The target, N-glycosidase YbiA: MQQGNYSLDALQQAVRAGKRFKYLYFWGHRPSASGAVTSSCFSQWWPSLFVVDGVTYASAEHWMMAGKARLFGDEATLPRILNANSPAEAKKLGRQVAGFNQQIWEVHCFELVCEGNYHKFSQHPELGAFLIGTHTRVLVEASPVDRVWGIGLAQDDERAANPLRWDGTNLLGFALMAVRDRLTGACGGS

The starting design, a 65-residue minibinder: MLEELFEQAKNMSRKENHKFLAEERDAFAKKNPNYDDTDEFADILYQANMLWEDYKELVEKEKKQ

Predicted starting complex, target first:
Amino acid sequence: MQQGNYSLDALQQAVRAGKRFKYLYFWGHRPSASGAVTSSCFSQWWPSLFVVDGVTYASAEHWMMAGKARLFGDEATLPRILNANSPAEAKKLGRQVAGFNQQIWEVHCFELVCEGNYHKFSQHPELGAFLIGTHTRVLVEASPVDRVWGIGLAQDDERAANPLRWDGTNLLGFALMAVRDRLTGACGGS
Amino acid sequence: MLEELFEQAKNMSRKENHKFLAEERDAFAKKNPNYDDTDEFADILYQANMLWEDYKELVEKEKKQ
């Protein structure tokens, strides 16, 4: 896994060595009733227009699916993804990318998600401030249904408090921590 | 399918709903050997949770009246 210190393996090694961490759990893209920024902005489906090299992305999900289409050279699907009316439609189109190879995708997807979220959080100062304000917390996607980007457990599952018991690799949480460090100039936490 | 999942869960507690969704994912994956986290069913489960959250917020507002 090409995550370096932003990985489940690294976290589990630290926990086994006796390090203690504070955790912030998130799942879902529901806005708050007050309109205040909450951890829902960490969702790939959070509405967040950002521009990279003159191309506009409606969300981090649109970015990720466009990156998938580019990686596999599906020039027909790419503009449909960019024009998708929702993150759900963008993801559906991403499932249709021609030439998809799971092994190749797994090599590239983490860095792709890091780059998209860097642009999202750097171009929305209020979101960036929220992310930076999580300080050194381990960010955890507490999804009972996603074992790759989340931990495969909801926050109310007692196993969610112990990374040695997670049912998923939490790639989104770790990507957001990498972005947080990049935004603060704390590059490459070695 | 989305509507059926929501109807089954709408009277559950938050914790019961979360457990229900995980069990539905596991049951579906057992029957579908090519299942992975990009499967359309995973997105349906996520959307069912969003409907559940909307419903519970409405119910809580009405109870406070």

The site was made largely of loops. Binder helix 3 lay across the target's Trp27 to Arg30 stretch and reached the basic Lys91 and Arg95 on a target helix. Binder helix 2 faced target Val145, Arg147, Ala154 and Asp156.

All structures and effects described here came from computation, not experiment. Each mutant was built on and compared with the baseline, the best design up to that point.

## Mutant 1: position 46

With leucine in place of Tyr46, the binder was predicted to associate less readily than the baseline. Tyr46 had rested against target Trp27, Gly28, His29 and Trp45, hydrogen bonding to both the backbone and side chain of His29. Leucine kept most of the packing but lost Gly28 and the hydrogen bonds, which suggested that hydrophobic bulk alone could not replace a ring with a polar tip.

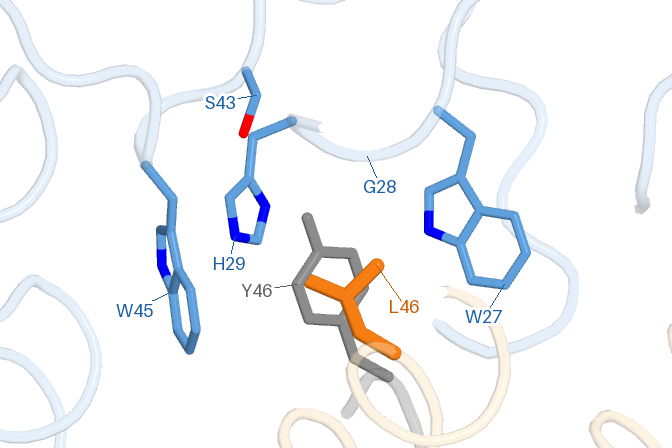
Leucine (orange) in place of Tyr46 (gray), with target residues including Trp27, His29 and Trp45 in blue. Here and below, any dashes link polar atoms that lie close in one sampled model; the description keeps to bonds found in a majority of the models.

## Mutant 2: position 39

For glutamate in place of Asp39, the computed change in binding was a large decrease. Asp39 had only grazed target Arg95, yet the mutant could not be placed reliably on the target. The swap kept the charge and added one methylene, and the contacts did not explain its cost.

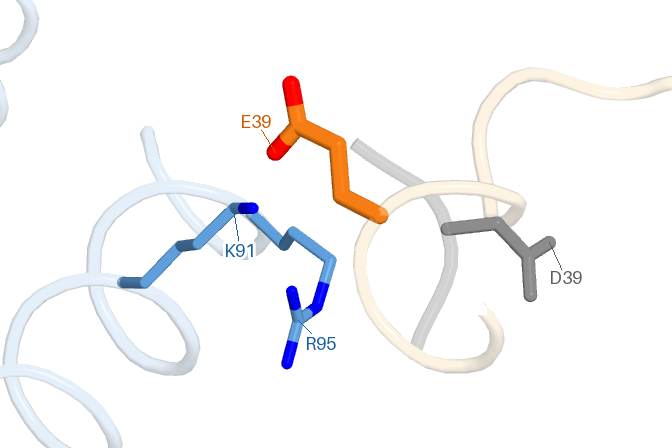
Glutamate in place of Asp39, overlaid on the baseline pose near target Lys91 and Arg95.

## Mutant 3: positions 25, 37, 49 and 53

Isoleucine in place of Arg25, serine in place of Asp37, arginine in place of Asn49 and methionine in place of Glu53 were predicted to reduce binding sharply. On the target, the old residues had touched, in order, Val145 and Arg147, Asp146 and Val148, Trp27, and Arg30. No dependable complex emerged, and no single swap could be blamed.

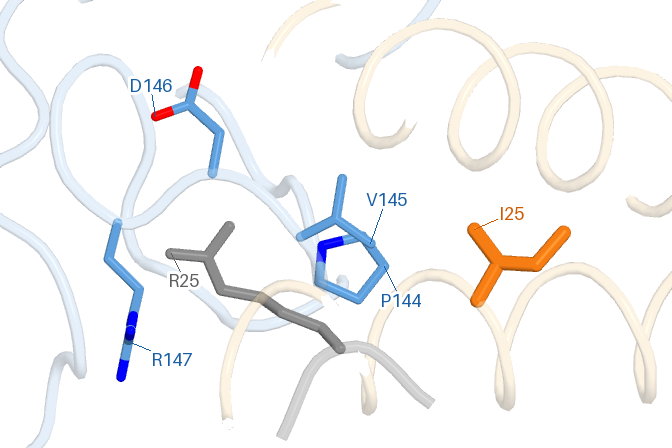
Isoleucine in place of Arg25, overlaid on the baseline pose beside target Pro144 to Arg147.

## Mutant 4: position 25

The modelled effect of tyrosine in place of Arg25 was a large reduction in binding. The arginine had lain against target Val145 and Arg147, despite sharing the latter's charge. Tyrosine removed that repulsion but left the binding mode uncertain, perhaps because a rigid ring fitted less well than a flexible chain.

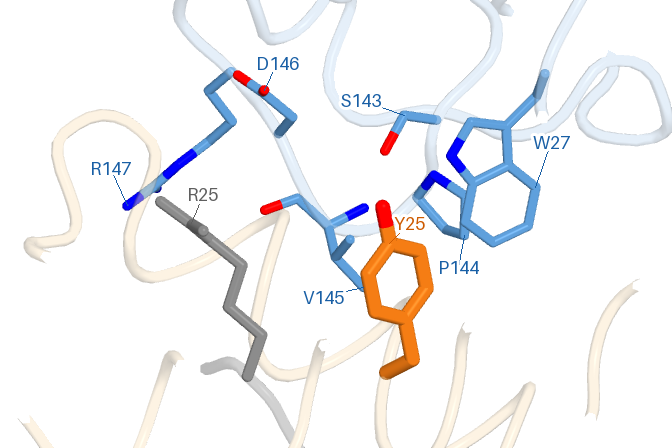
Tyrosine in place of Arg25, overlaid on the baseline pose near target Trp27, Val145 and Arg147.

## Mutant 5: position 42

With arginine in place of Ala42, the binder was expected to associate more readily. Alanine had scarcely reached target Val145, whereas arginine packed against Val145 and Asp146 and formed a salt bridge with the latter. Elsewhere, binder Asp26 paired with target Arg147, binder Asp39 paired with target Lys91 and Arg95, and binder Asp37 no longer crowded the charge of target Asp146. These gains apparently outweighed having arginine near positive target Lys91. This mutant became the baseline.

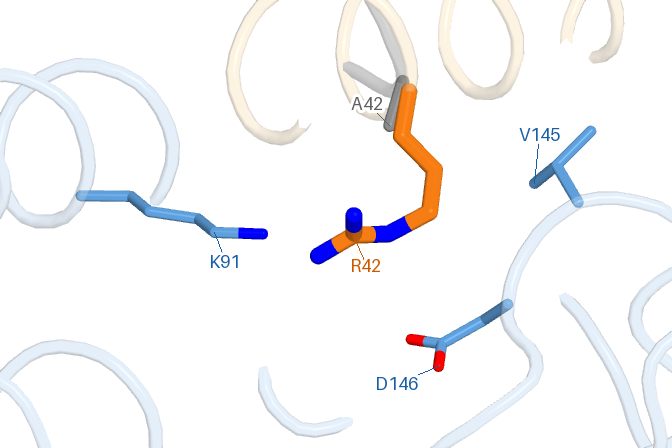
Arginine in place of Ala42, with target Lys91, Val145 and Asp146.

## Mutant 6: positions 18, 35, 53 and 54

With valine in place of His18, serine in place of Tyr35 and glutamine in place of both Glu53 and Asp54, predicted binding fell steeply. His18 had hydrogen bonded to target Asp156, Tyr35 had touched target Gln102, and both acids had met target Arg30. The mutant had no convincing placement, possibly because several separate footholds changed at once.

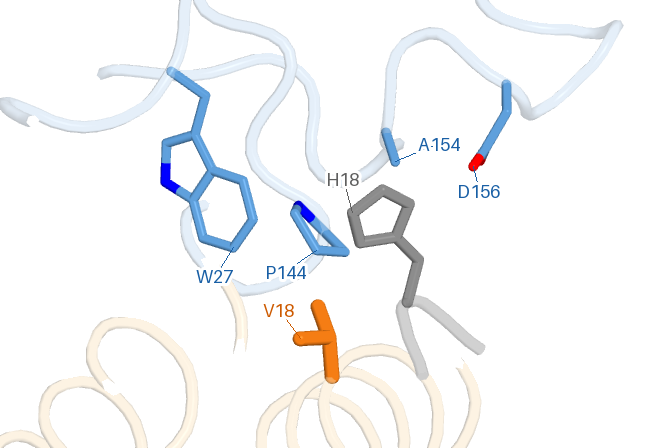
Valine in place of His18, overlaid on the baseline pose near target Pro144, Ala154 and Asp156.

## Mutant 7: positions 15, 22, 40 and 49

For isoleucine in place of Lys15, leucine in place of Ala22, serine in place of Glu40 and aspartate in place of Asn49, the prediction was much weaker binding. The original residues had met target Asp156, Pro144 (faintly), Arg95 and Trp27, respectively. The new complex was too uncertain to show which swap mattered.

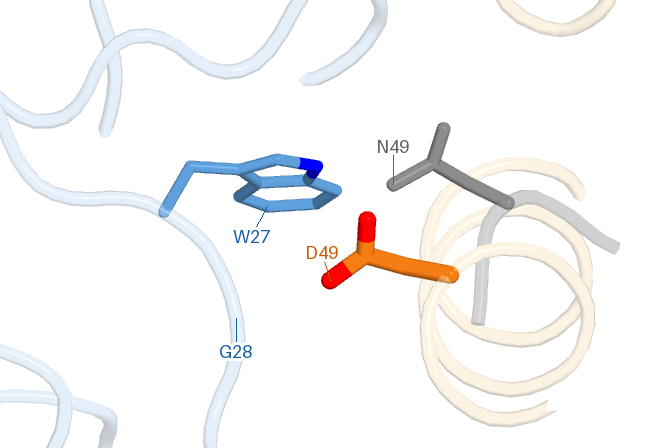
Aspartate in place of Asn49, with target Trp27 and Gly28.

## Mutant 8: positions 36, 40, 45 and 49

The computed effect of alanine in place of Asp36, aspartate in place of Glu40, tyrosine in place of Leu45 and glutamine in place of Asn49 was a large reduction in binding. The first two positions had leaned on target Arg95, the others on target Val145 and Trp27. No reliable pose remained. Shorter side chains near Arg95 or added bulk near Val145 might have contributed, but neither was tested alone.

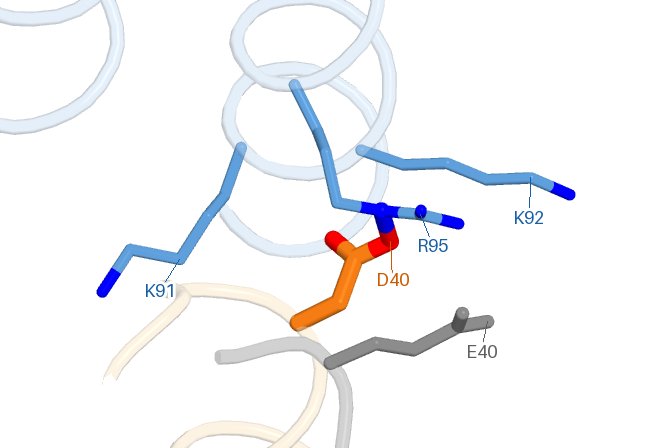
Aspartate in place of Glu40, with target Lys91, Lys92 and Arg95.

## Mutant 9: position 54

With tyrosine in place of Asp54, the binder was predicted to associate less readily. A salt bridge to target Arg30 gave way to a glancing contact, and binder Met50 lost touch with target Gly28. The arginine seemed better served here by a carboxylate than by an aromatic ring.

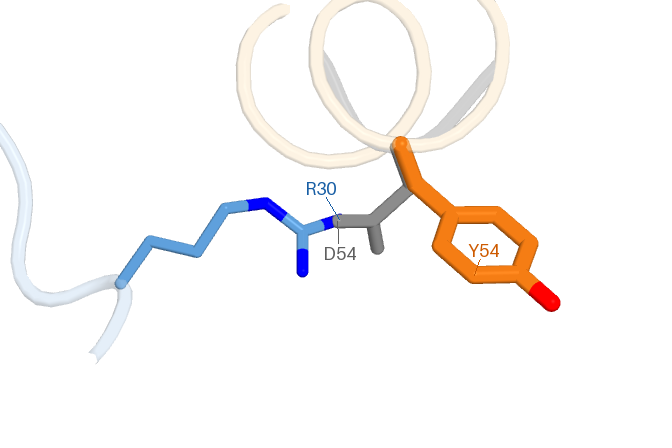
Tyrosine in place of Asp54, with target Arg30.

## Mutant 10: positions 36, 49, 50 and 51

For asparagine in place of Asp36, histidine in place of Asn49 and glutamate in place of both Met50 and Leu51, the computed change in binding was an increase. Asn36 added a hydrogen bond to the backbone of target Arg95, His49 kept the contact with target Trp27, and position 51 still made no lasting contact. Glu50 gave up methionine's packing on target Gly28 and His29 but gained a salt bridge and a backbone hydrogen bond with target Arg30.

Binder Leu21 and Tyr35 also reached target Val145 and Phe100, respectively, although binder Asp26 lost its salt bridge and sat near acidic target Asp167. The new polar bonds plausibly helped, but no swap was isolated. All four were carried into the new baseline.

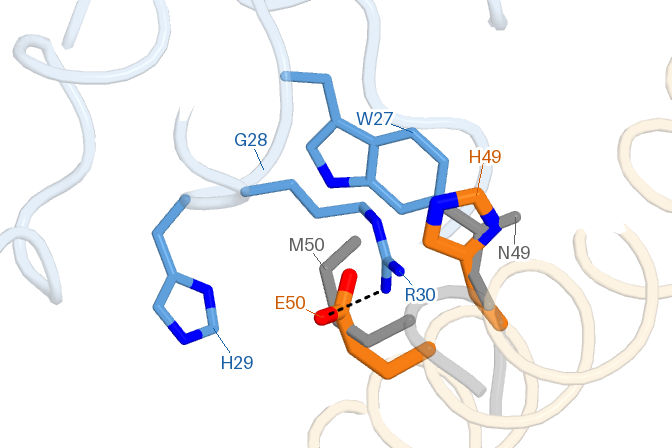
Glutamate in place of Met50 and histidine in place of Asn49, with target Trp27 to Arg30.

## Mutant 11: position 15

Serine in place of Lys15 was predicted to do little to binding. Lysine had rested on target Asp156, which serine only brushed, so that contact appeared to contribute little. The baseline was kept.

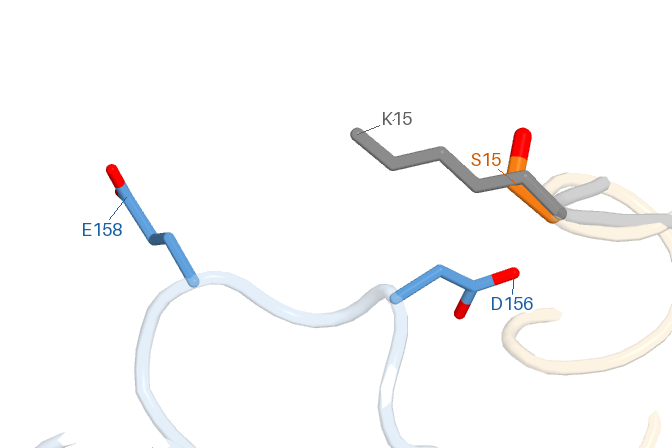
Serine in place of Lys15, with target Asp156 and Glu158.

## Mutant 12: position 18

The modelled effect of phenylalanine in place of His18 was a reduction in binding. The new ring still met target Ala154 and Asp156 and traded Pro144 for Trp27, but it could not hydrogen bond to Asp156. Binder Lys15, Leu21 and Ala22 also lost their packing, though binder Asp26 regained its salt bridge. Histidine's polar ring probably helped seat helix 2.

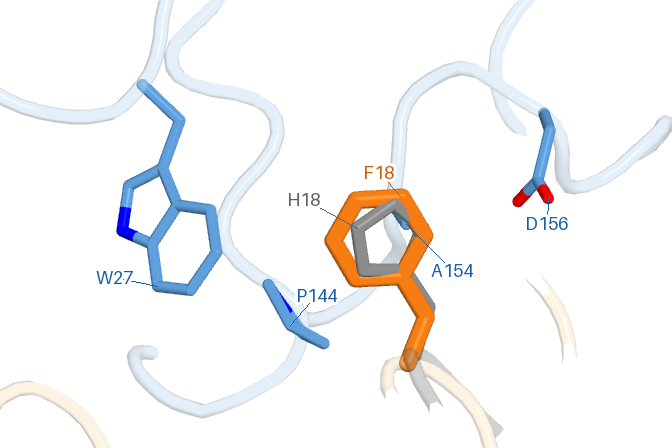
Phenylalanine in place of His18, with target Trp27, Pro144, Ala154 and Asp156.

## Mutant 13: positions 25, 42, 49 and 50

With lysine in place of Arg25, glutamine in place of Arg42, asparagine in place of His49 and methionine in place of Glu50, the binder was expected to associate far less readily. In the baseline, Arg25 had bonded to the target backbone at Pro144 and Gly152 and paired with target Asp167. The other three had engaged target Val145 and Asp146, Trp27, and Arg30. Without a trustworthy pose, the loss could not be divided among the swaps.

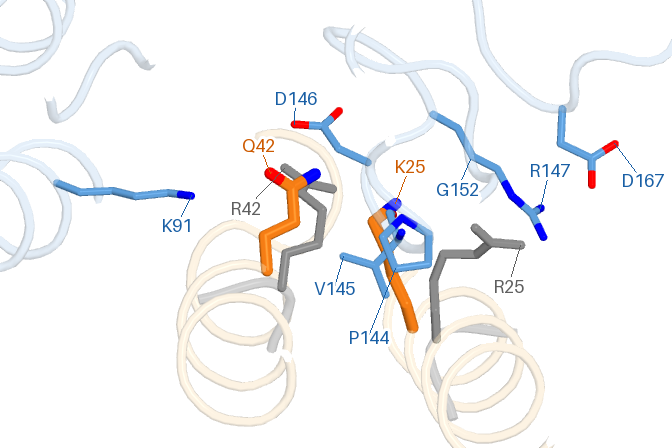
Lysine in place of Arg25 and glutamine in place of Arg42, with target residues including Val145, Asp146 and Asp167.

## Mutant 14: positions 25, 35, 48 and 49

For lysine in place of Arg25, proline in place of Tyr35, leucine in place of Ala48 and asparagine in place of His49, computed binding was essentially unchanged, and the baseline stayed. Lys25 remained against target Val145 but lacked arginine's hydrogen bonds and salt bridge. Pro35 abandoned target Phe100, Gln102 and Trp105, Leu48 made no stable contact, and Asn49 still met target Trp27.

New contacts, including a salt bridge from binder Asp26 to target Arg147, may have compensated. Tolerance of Lys25 and Asn49 here hinted that the previous mutant's loss involved Gln42, Met50 or the particular combination.

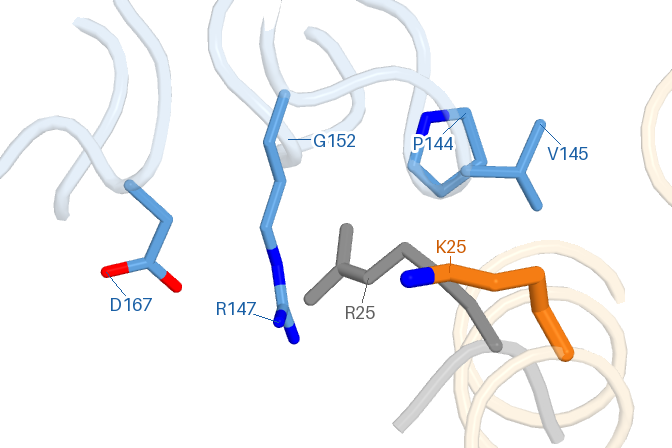
Lysine in place of Arg25, with target Pro144, Val145, Arg147, Gly152 and Asp167.

## Mutant 15: position 15

Arginine in place of Lys15 was predicted to leave binding about the same. It kept the packing on target Asp156, adding a hydrogen bond to that residue's backbone and a salt bridge to target Glu158. Such bonds may barely repay the cost of shedding water and fixing a flexible chain. The swap was not kept.

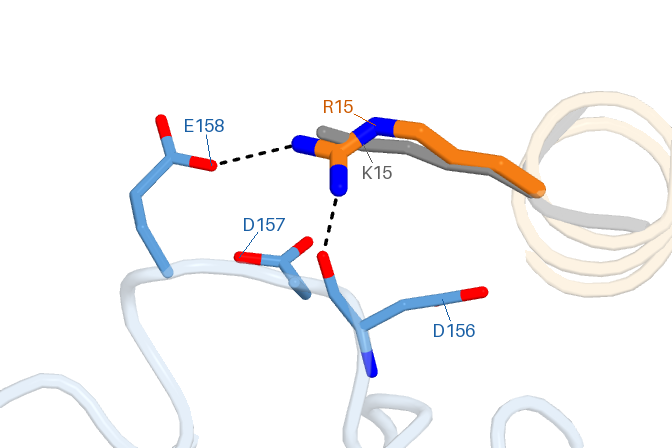
Arginine in place of Lys15, with target Asp156, Asp157 and Glu158.

## What the target wanted

The best design overall was mutant 10, which differed from the start by Asn36, Arg42, His49, Glu50 and Glu51 and had a confidently predicted interface.

Its sequence: MLEELFEQAKNMSRKENHKFLAEERDAFAKKNPNYNDTDEFRDILYQAHEEWEDYKELVEKEKKQ

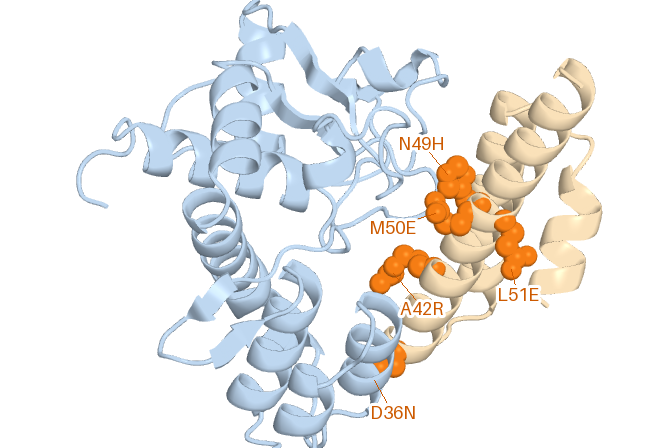
The final complex, with the target pale blue, the binder pale orange and side chains changed from the start as orange spheres.

The predictions favored rings able to hydrogen bond at two binder positions: Tyr46 against target His29, and His18 against target Asp156. At the target's Val145 loop they favored long, flexible, basic side chains, with arginine at binder position 42 and arginine, or in one combination lysine, at 25. The target's basic patches were met by acids, with binder Glu50, Asp54 and Glu57 around Arg30, and binder Asp39 and Asp43 at Lys91 and Arg95. Of these, only Asp39 and Asp54 were tested alone.

Binder position 15 was permissive, and Tyr35 was dispensable in one combination. The predictions argued against leucine at 46, phenylalanine at 18, tyrosine at 25 or 54, and even the small step from aspartate to glutamate at 39.